Biochemist: The target is a transcriptional regulator, with this sequence: MTKKRSVKEHSKPAEHRSHTTSGRKATGVDPKIKASNLRRLRLIEGQVRGLHRMVEEDRYCADIITQVSAVQQALRSVARALMSNHLTHCATQAIRTGSPKQQQAMYDELLELIYKNAH

The starting minibinder is: SKEEKIKEAIDEIVDNMFSMIDLISEARELAEELGLSEEEEERIIKRLERIAERILRYYFNKLKAALQ

Here is the predicted structure of the unmutated complex.
């Protein structure tokens, strides 16, 4: 049960919230990857607006589904770039300079990402 | 080059992670379609997770070697 503190000092932080990562920030962000992903996300926004129009206009089902698949692949590319950046920065540091326990912790984080994103 | 080998190793890890995500997701869907109990589904998923762990460890070790 990981909770953000909700209210300071008035009471014990009455933790009741779902688990959240909203406050965490990445370290080691490659600015080129960030810029590329921001461009990709802007294009994806347009693709989703296009999907909305296709549904409104009663476009042929197969055409809409093809576009849905394209959006899914575009989102996958963003996720892959984020993972590549993370692995390059964090895992290589742990491997080069970390103890065996730090390396295991990094490996466990990668496994957890797999499990959390499998639906 | 060494840099190329490191990049290849990272790309392999990323590719395999997303393949494992897809595989486990498909297995959950199939278990639901077949009407398996939660216990049966858990046993299948746990087995796939152990396989995923072995595969990830193999590629992680390749990255470690490339960094030498």

Structural biologist: All the structures and binding outcomes here are predictions from modeled complexes, not measurements.

Biochemist: The first trial changes binder Phe60 to Trp. True or false: it binds less tightly than the starting design.

Structural biologist: False; it is predicted to bind more tightly. On the binder's second helix, Phe60 rests against target Ile95, Tyr107 and Leu110. The larger indole keeps those and adds Ala91, Gln103 and Met106, probably covering this largely nonpolar patch more fully. This becomes the working design.

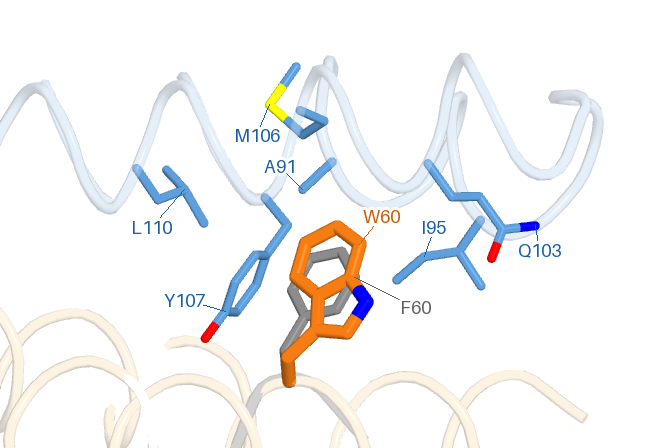
Binder Phe60 to Trp, with the old side chain gray, the new one orange and target residues, including Ile95 and Tyr107, blue. The close-ups each come from a single predicted structure, whose polar contacts are dashed; the text counts only contacts that most of the models share.

Biochemist: Is binder Leu63 to Ala a gain, a loss or neutral?

Structural biologist: A large predicted loss. Leu63, on the second helix, touches target Ile95, and the alanine variant has no reliable modeled placement. Shortening the side chain may remove support from the interface or from the binder's own fold.

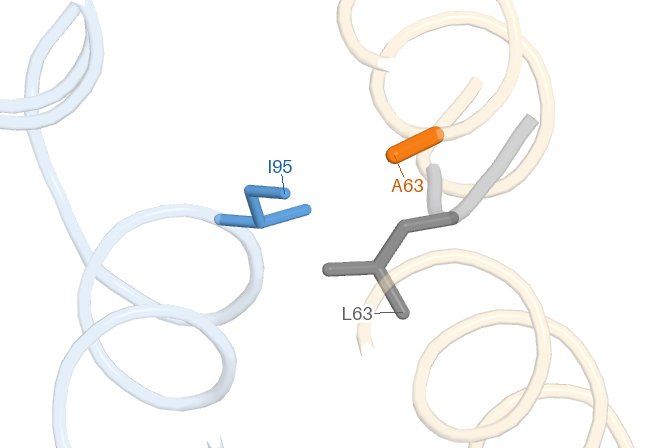
Binder Leu63 to Ala, beside target Ile95.

Biochemist: Is binder Ile13 to Trp, together with Trp60 back to Phe, deleterious?

Structural biologist: No, the pair is predicted to be highly advantageous, and both carry forward. On the first helix, Ile13 reaches only target Leu87, whereas tryptophan also reaches Ala91, Met106 and Leu110. The restored Phe60 keeps most of Trp60's partners, trading target Leu110 for Ala94. Trp13 is now the only difference from the start, so it accounts for the overall gain, presumably by burying more hydrophobic surface.

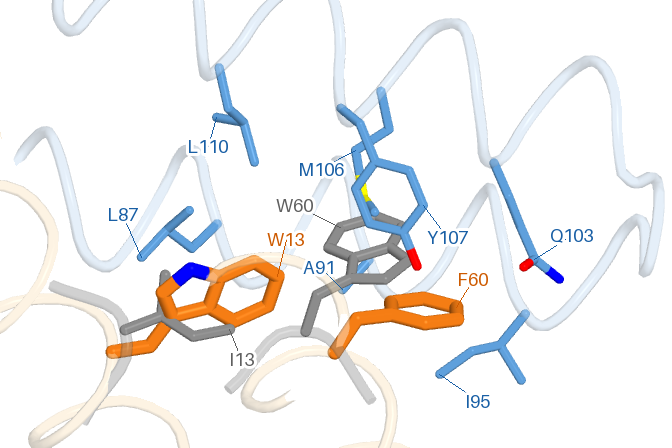
Binder Ile13 to Trp and Trp60 to Phe, with target Leu87, Ala91, Met106 and Leu110 among their neighbors.

Biochemist: Good or bad for binding: binder Phe18 to Tyr?

Structural biologist: Neither, by prediction. Either ring on the first helix lies against target Ala79, Arg80 and Met83. Tyrosine adds a hydrogen bond to the backbone of Ala79, which may only repay the cost of taking its hydroxyl out of water. Phe18 stays.

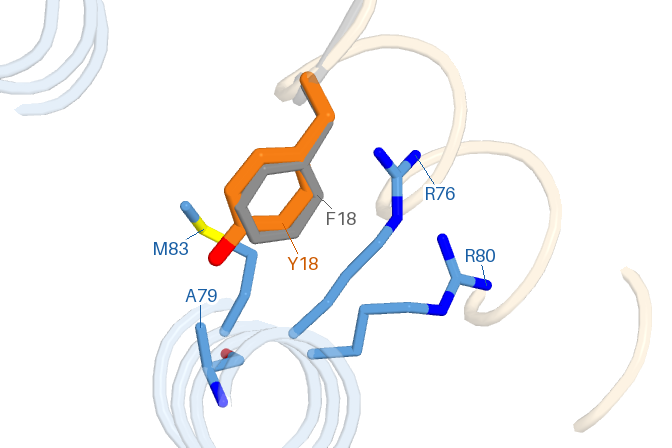
Binder Phe18 to Tyr, near target Arg76, Ala79, Arg80 and Met83.

Biochemist: True or false: changing binder Arg28 to Tyr weakens binding relative to the working design.

Structural biologist: False; predicted binding is roughly equal. Arg28, on the first helix, hydrogen-bonds to the backbone of target Ala118, while tyrosine leans on target Tyr115 instead. It looks like an even exchange, and it isn't kept.

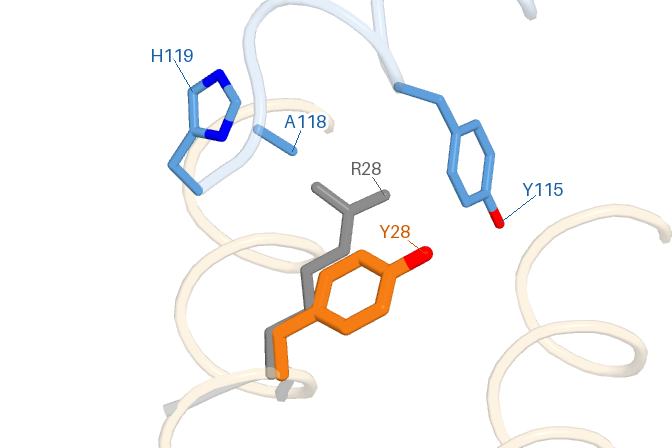
Binder Arg28 to Tyr, with target Tyr115, Ala118 and His119.

Biochemist: How would you label binder Arg57 to Gln: gain, loss or neutral?

Structural biologist: Neutral in the model, so arginine remains. This second-helix position loses its hydrogen bond to target Gln104 but still meets Tyr107, suggesting that the bond contributes little.

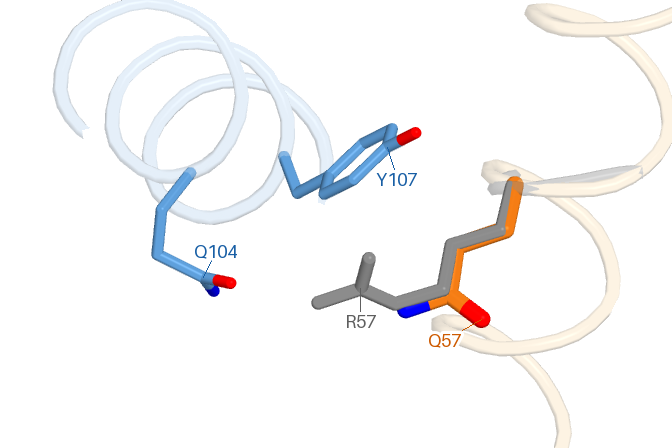
Binder Arg57 to Gln, beside target Gln104 and Tyr107.

Biochemist: Is it harmful to combine binder Phe18 to Tyr with Lys64 to His?

Structural biologist: No, the computed effect is neutral, and neither is adopted. Tyr18 again bonds to the backbone of target Ala79. On the second helix, histidine touches target Ile95 as lysine does, so the interface changes little.

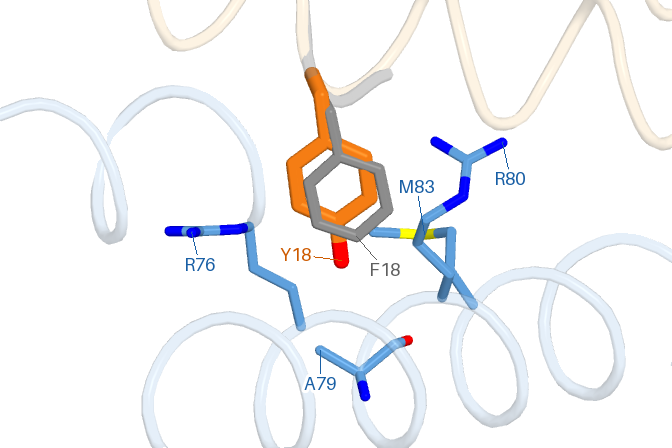
Binder Phe18 to Tyr, with target Ala79, Arg80 and Met83 nearby.

Biochemist: Good or bad: binder Trp13 to Ile plus Ile24 to Lys?

Structural biologist: Bad, with far weaker predicted binding. Position 13 keeps target Leu87 but loses Ala91, Met106 and Leu110. Farther along the first helix, position 24 keeps target Ala118 but loses Tyr115. Removing tryptophan could explain the drop, though lysine's share can't be separated.

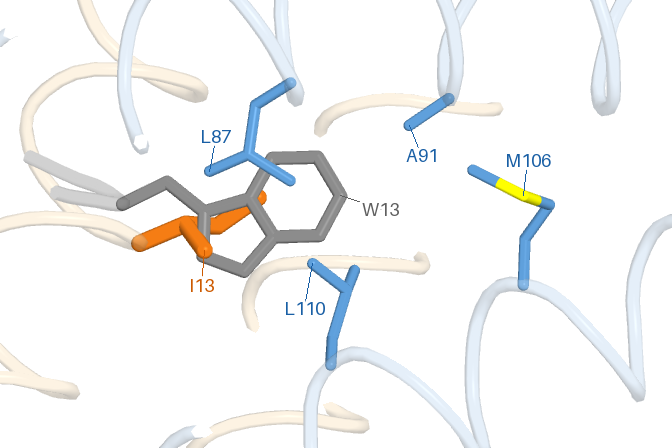
Binder Trp13 to Ile, among target Leu87, Ala91, Met106 and Leu110.

Biochemist: True or false: with Arg57 changed to Met, the binder holds less tightly.

Structural biologist: False; expected binding is about the same, and the working design stands. Like glutamine, methionine retains the contact with target Tyr107 without bonding to Gln104. A positive charge seems unnecessary here.

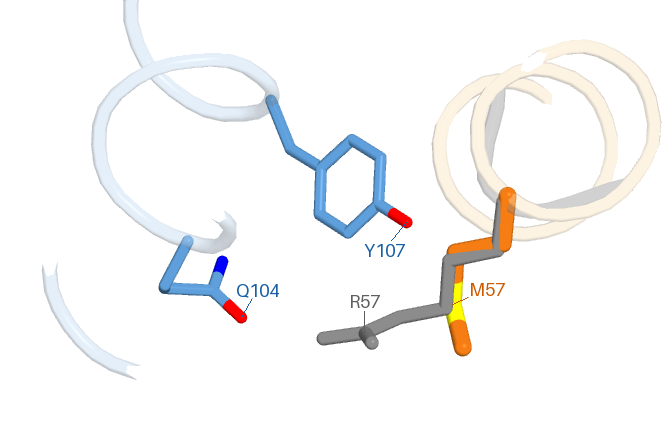
Binder Arg57 to Met, next to target Gln104 and Tyr107.

Biochemist: Gain, loss or neutral for binder Ile21 to Leu with Arg28 to Lys?

Structural biologist: A predicted loss. On the first helix, Leu21 keeps target Ile114 and Asn117 and adds Ala118. Lys28 bonds to the backbone of target Tyr115 rather than Ala118, and touches His119. Binder Met17 also loses target Leu87. These shifts don't clearly explain the loss or reveal which mutation causes it.

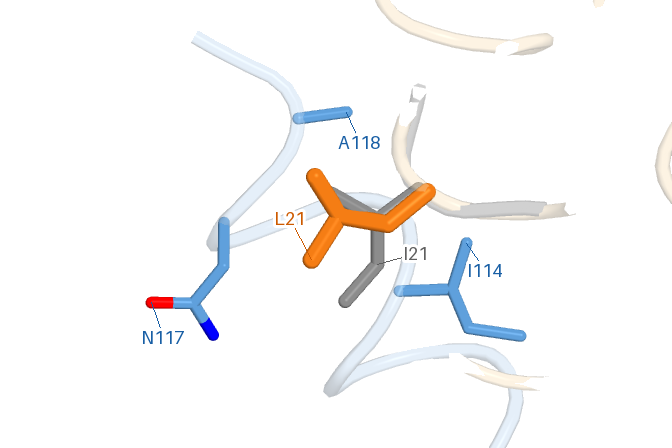
Binder Ile21 to Leu, with target Ile114, Asn117 and Ala118.

Biochemist: Is binder Trp13 to Val deleterious?

Structural biologist: Yes, severely so in the prediction. Valine touches target Leu87 alone, giving up Ala91, Met106 and Leu110. It is hydrophobic, but apparently much too short to span the patch.

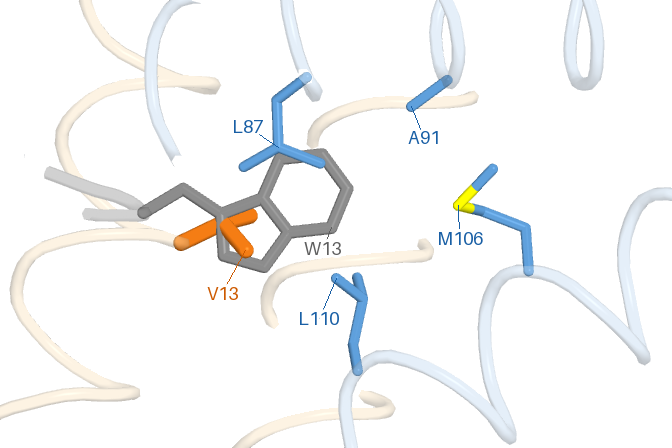
Binder Trp13 to Val, facing target Leu87, Ala91, Met106 and Leu110.

Biochemist: Is binder Asp11 to Trp with Phe60 to Leu good or bad?

Structural biologist: Very bad for predicted binding. In the working design, Asp11 on the first helix only grazes target Arg80, while Phe60 nestles among target residues including Ile95, Met106 and Tyr107. The variant can't be placed with confidence, so its contacts are unknown, and this trial can't apportion blame.

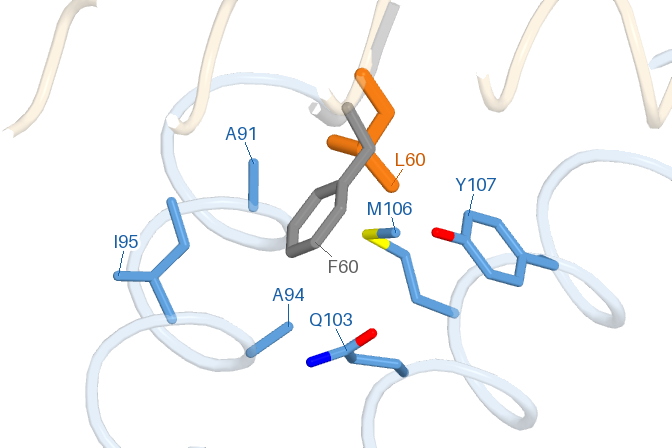
Binder Phe60 to Leu, with the variant overlaid on the earlier design's pose near target Ile95, Met106 and Tyr107.

Biochemist: True or false: binder Phe60 to Leu alone loosens binding.

Structural biologist: True, it is predicted to bind less tightly. Leucine keeps target Ala91, Ile95, Gln103, Met106 and Tyr107 but loses Ala94, and probably fills the space less well than a ring. The drop is smaller than the pair's, implying that Trp11 does additional harm alongside Leu60.

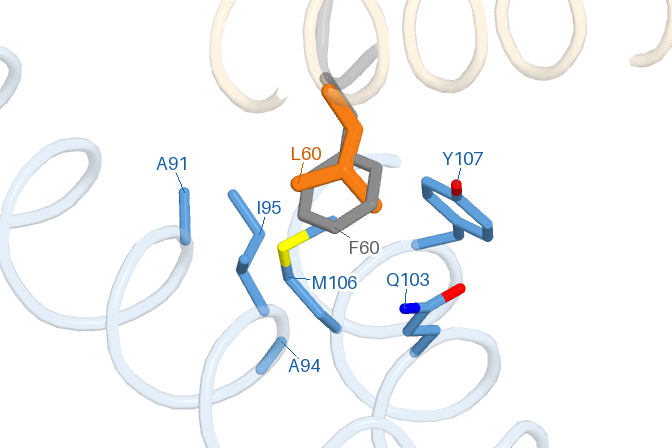
Binder Phe60 to Leu, amid target residues including Ala94, Ile95 and Tyr107.

Biochemist: Which label fits binder Phe60 to Lys: gain, loss or neutral?

Structural biologist: Loss, and the computed drop is large. No dependable bound arrangement emerges to compare with phenylalanine's. My inference is that a charged amine is costly to bury against target Ala91, Ile95 and Met106.

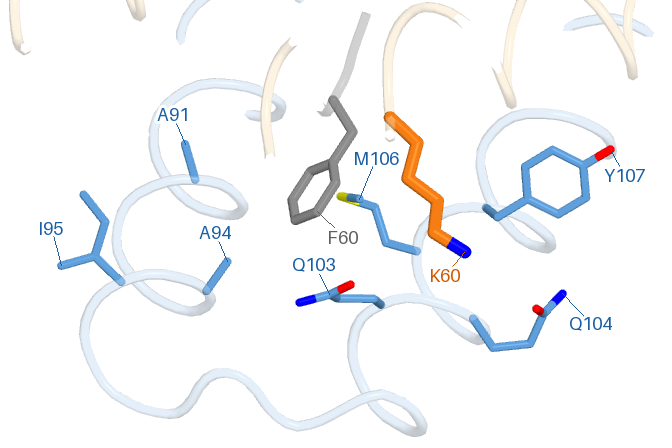
Binder Phe60 to Lys, shown with target Ala91, Ile95, Met106 and their neighbors.

Biochemist: Does binder Trp13 to Phe hurt binding?

Structural biologist: Yes, predicted binding falls sharply. Of tryptophan's target partners, phenylalanine retains only Leu87, just as isoleucine and valine do. Being aromatic isn't enough; the indole's size and shape seem to be what matter.

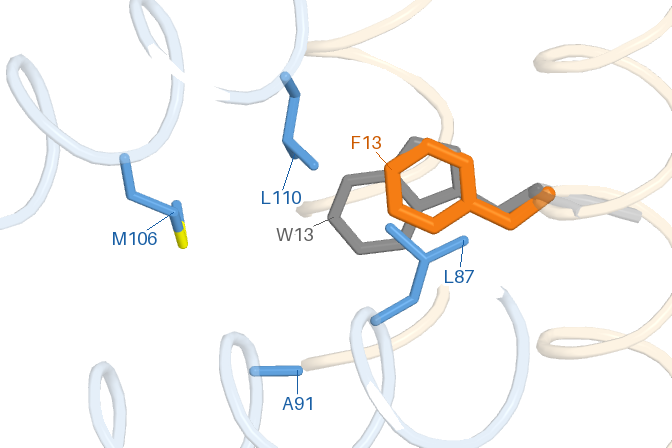
Binder Trp13 to Phe, alongside target Leu87, Ala91, Met106 and Leu110.

Biochemist: Good or bad for binding: binder Asn16 to Phe?

Structural biologist: Good, according to the prediction, and it joins the working design. Neither side chain at this first-helix position makes a consistent target contact, so direct contacts don't explain it. Elsewhere, binder Ile10 gains target Leu87, and binder Arg28 gains target Tyr115. Phenylalanine suits a helix better than asparagine and might steady the binder, but that is conjecture.

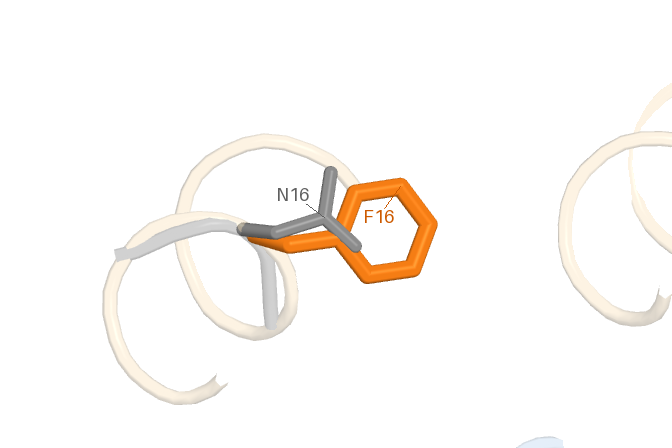
Binder Asn16 to Phe, with no target residue close enough to draw.

Biochemist: True or false: binder Ile10 to Leu with Ile21 to Phe gives weaker binding than this working design.

Structural biologist: True, modeled binding is weaker. Ile10, on the first helix, sits against target Ser84, Leu87 and Thr88, which leucine merely brushes. Phe21 keeps target Ile114 and Asn117 but exchanges Ala118 for Leu113. Looser packing at 10, extra bulk at 21, or both could be responsible.

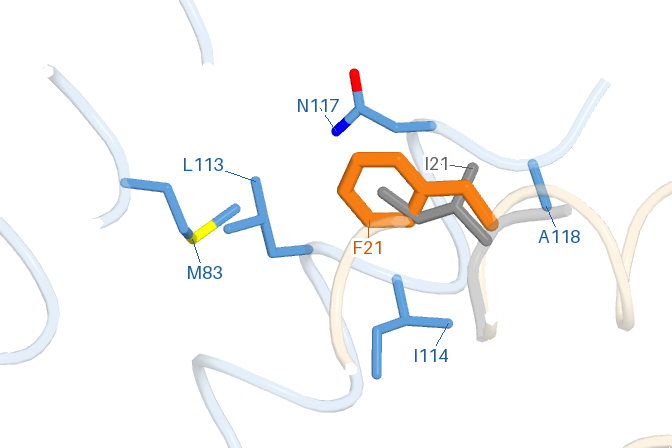
Binder Ile21 to Phe, near target Leu113, Ile114, Asn117 and Ala118.

Biochemist: Would you call binder Ile21 to Trp a gain, a loss or neutral?

Structural biologist: A large loss in predicted binding. Tryptophan still touches target Asn117 and Ala118, and bonds to the backbone of Asn117, but it loses Ile114. Binder Ser25 also loses its hydrogen bond to the backbone of target His119. The bulky ring seems to disturb the surrounding fit.

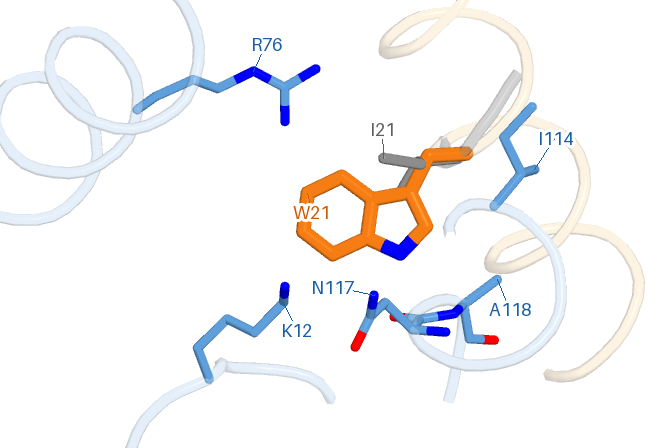
Binder Ile21 to Trp, with the old binder overlaid on the new pose near target Ile114, Asn117 and Ala118.

Biochemist: Is binder Glu53 to Val deleterious?

Structural biologist: No, it is predicted to be neutral, and isn't kept. Glu53, on the second helix, bonds to target Gln104 and touches Leu111, but lies near the similarly charged Asp108. Valine keeps only the Leu111 contact. Relief from repulsion may offset the lost hydrogen bonding.

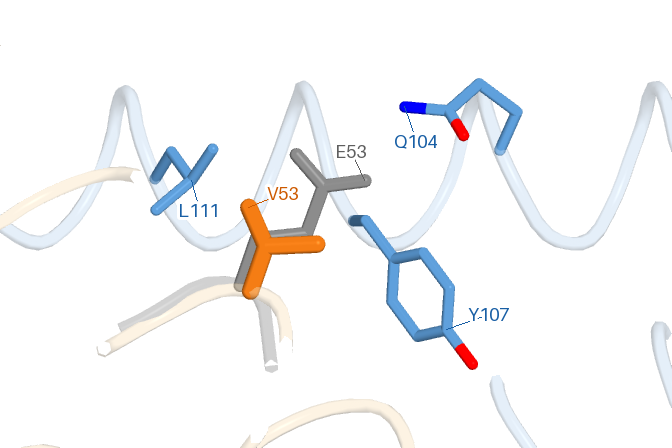
Binder Glu53 to Val, with target Gln104, Tyr107 and Leu111.

Biochemist: Which design comes out best overall?

Structural biologist: The one carrying Ile13 to Trp and Asn16 to Phe. Its interface is modeled confidently, and it is predicted to bind far better than the start: SKEEKIKEAIDEWVDFMFSMIDLISEARELAEELGLSEEEEERIIKRLERIAERILRYYFNKLKAALQ

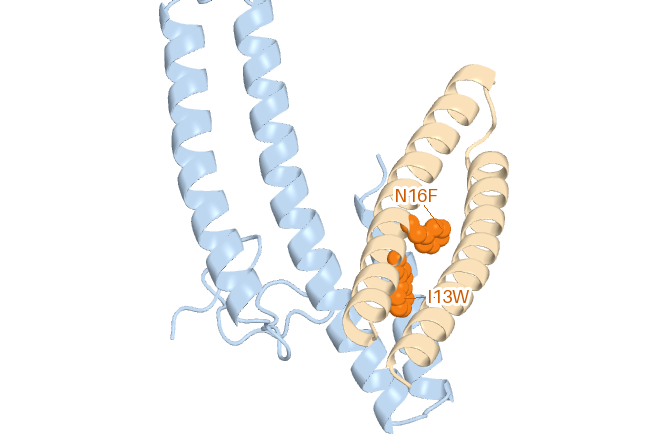
The final complex, with the target pale blue, the binder pale orange and the changed side chains, Trp13 and Phe16, as orange spheres.

Biochemist: So what does this target want from a binder?

Structural biologist: The predictions favor a closely fitted hydrophobic face built from both helices. Binder Trp13 spans target Leu87, Ala91, Met106 and Leu110, while an aromatic ring at binder position 60 covers the adjoining target surface around Ile95 and Tyr107. Isoleucine is favored at binder position 21, against target Ile114, and binder Phe16 appears to help indirectly. Binder Val14, Met17 and Leu56 add packing, and Asp15 forms a salt bridge with target Arg80, though no trial tests those four.

Binder positions 18, 28, 53, 57 and 64 tolerate some substitution without predicted benefit, even when a hydrogen bond is added. The changes to avoid in the binder are smaller side chains at 13, leucine or especially lysine at 60, tryptophan at 21 and, judging from the Trp60 design, alanine at 63. Size has to match the site: the same tryptophan that strengthens predicted binding at 13 greatly weakens it at 21.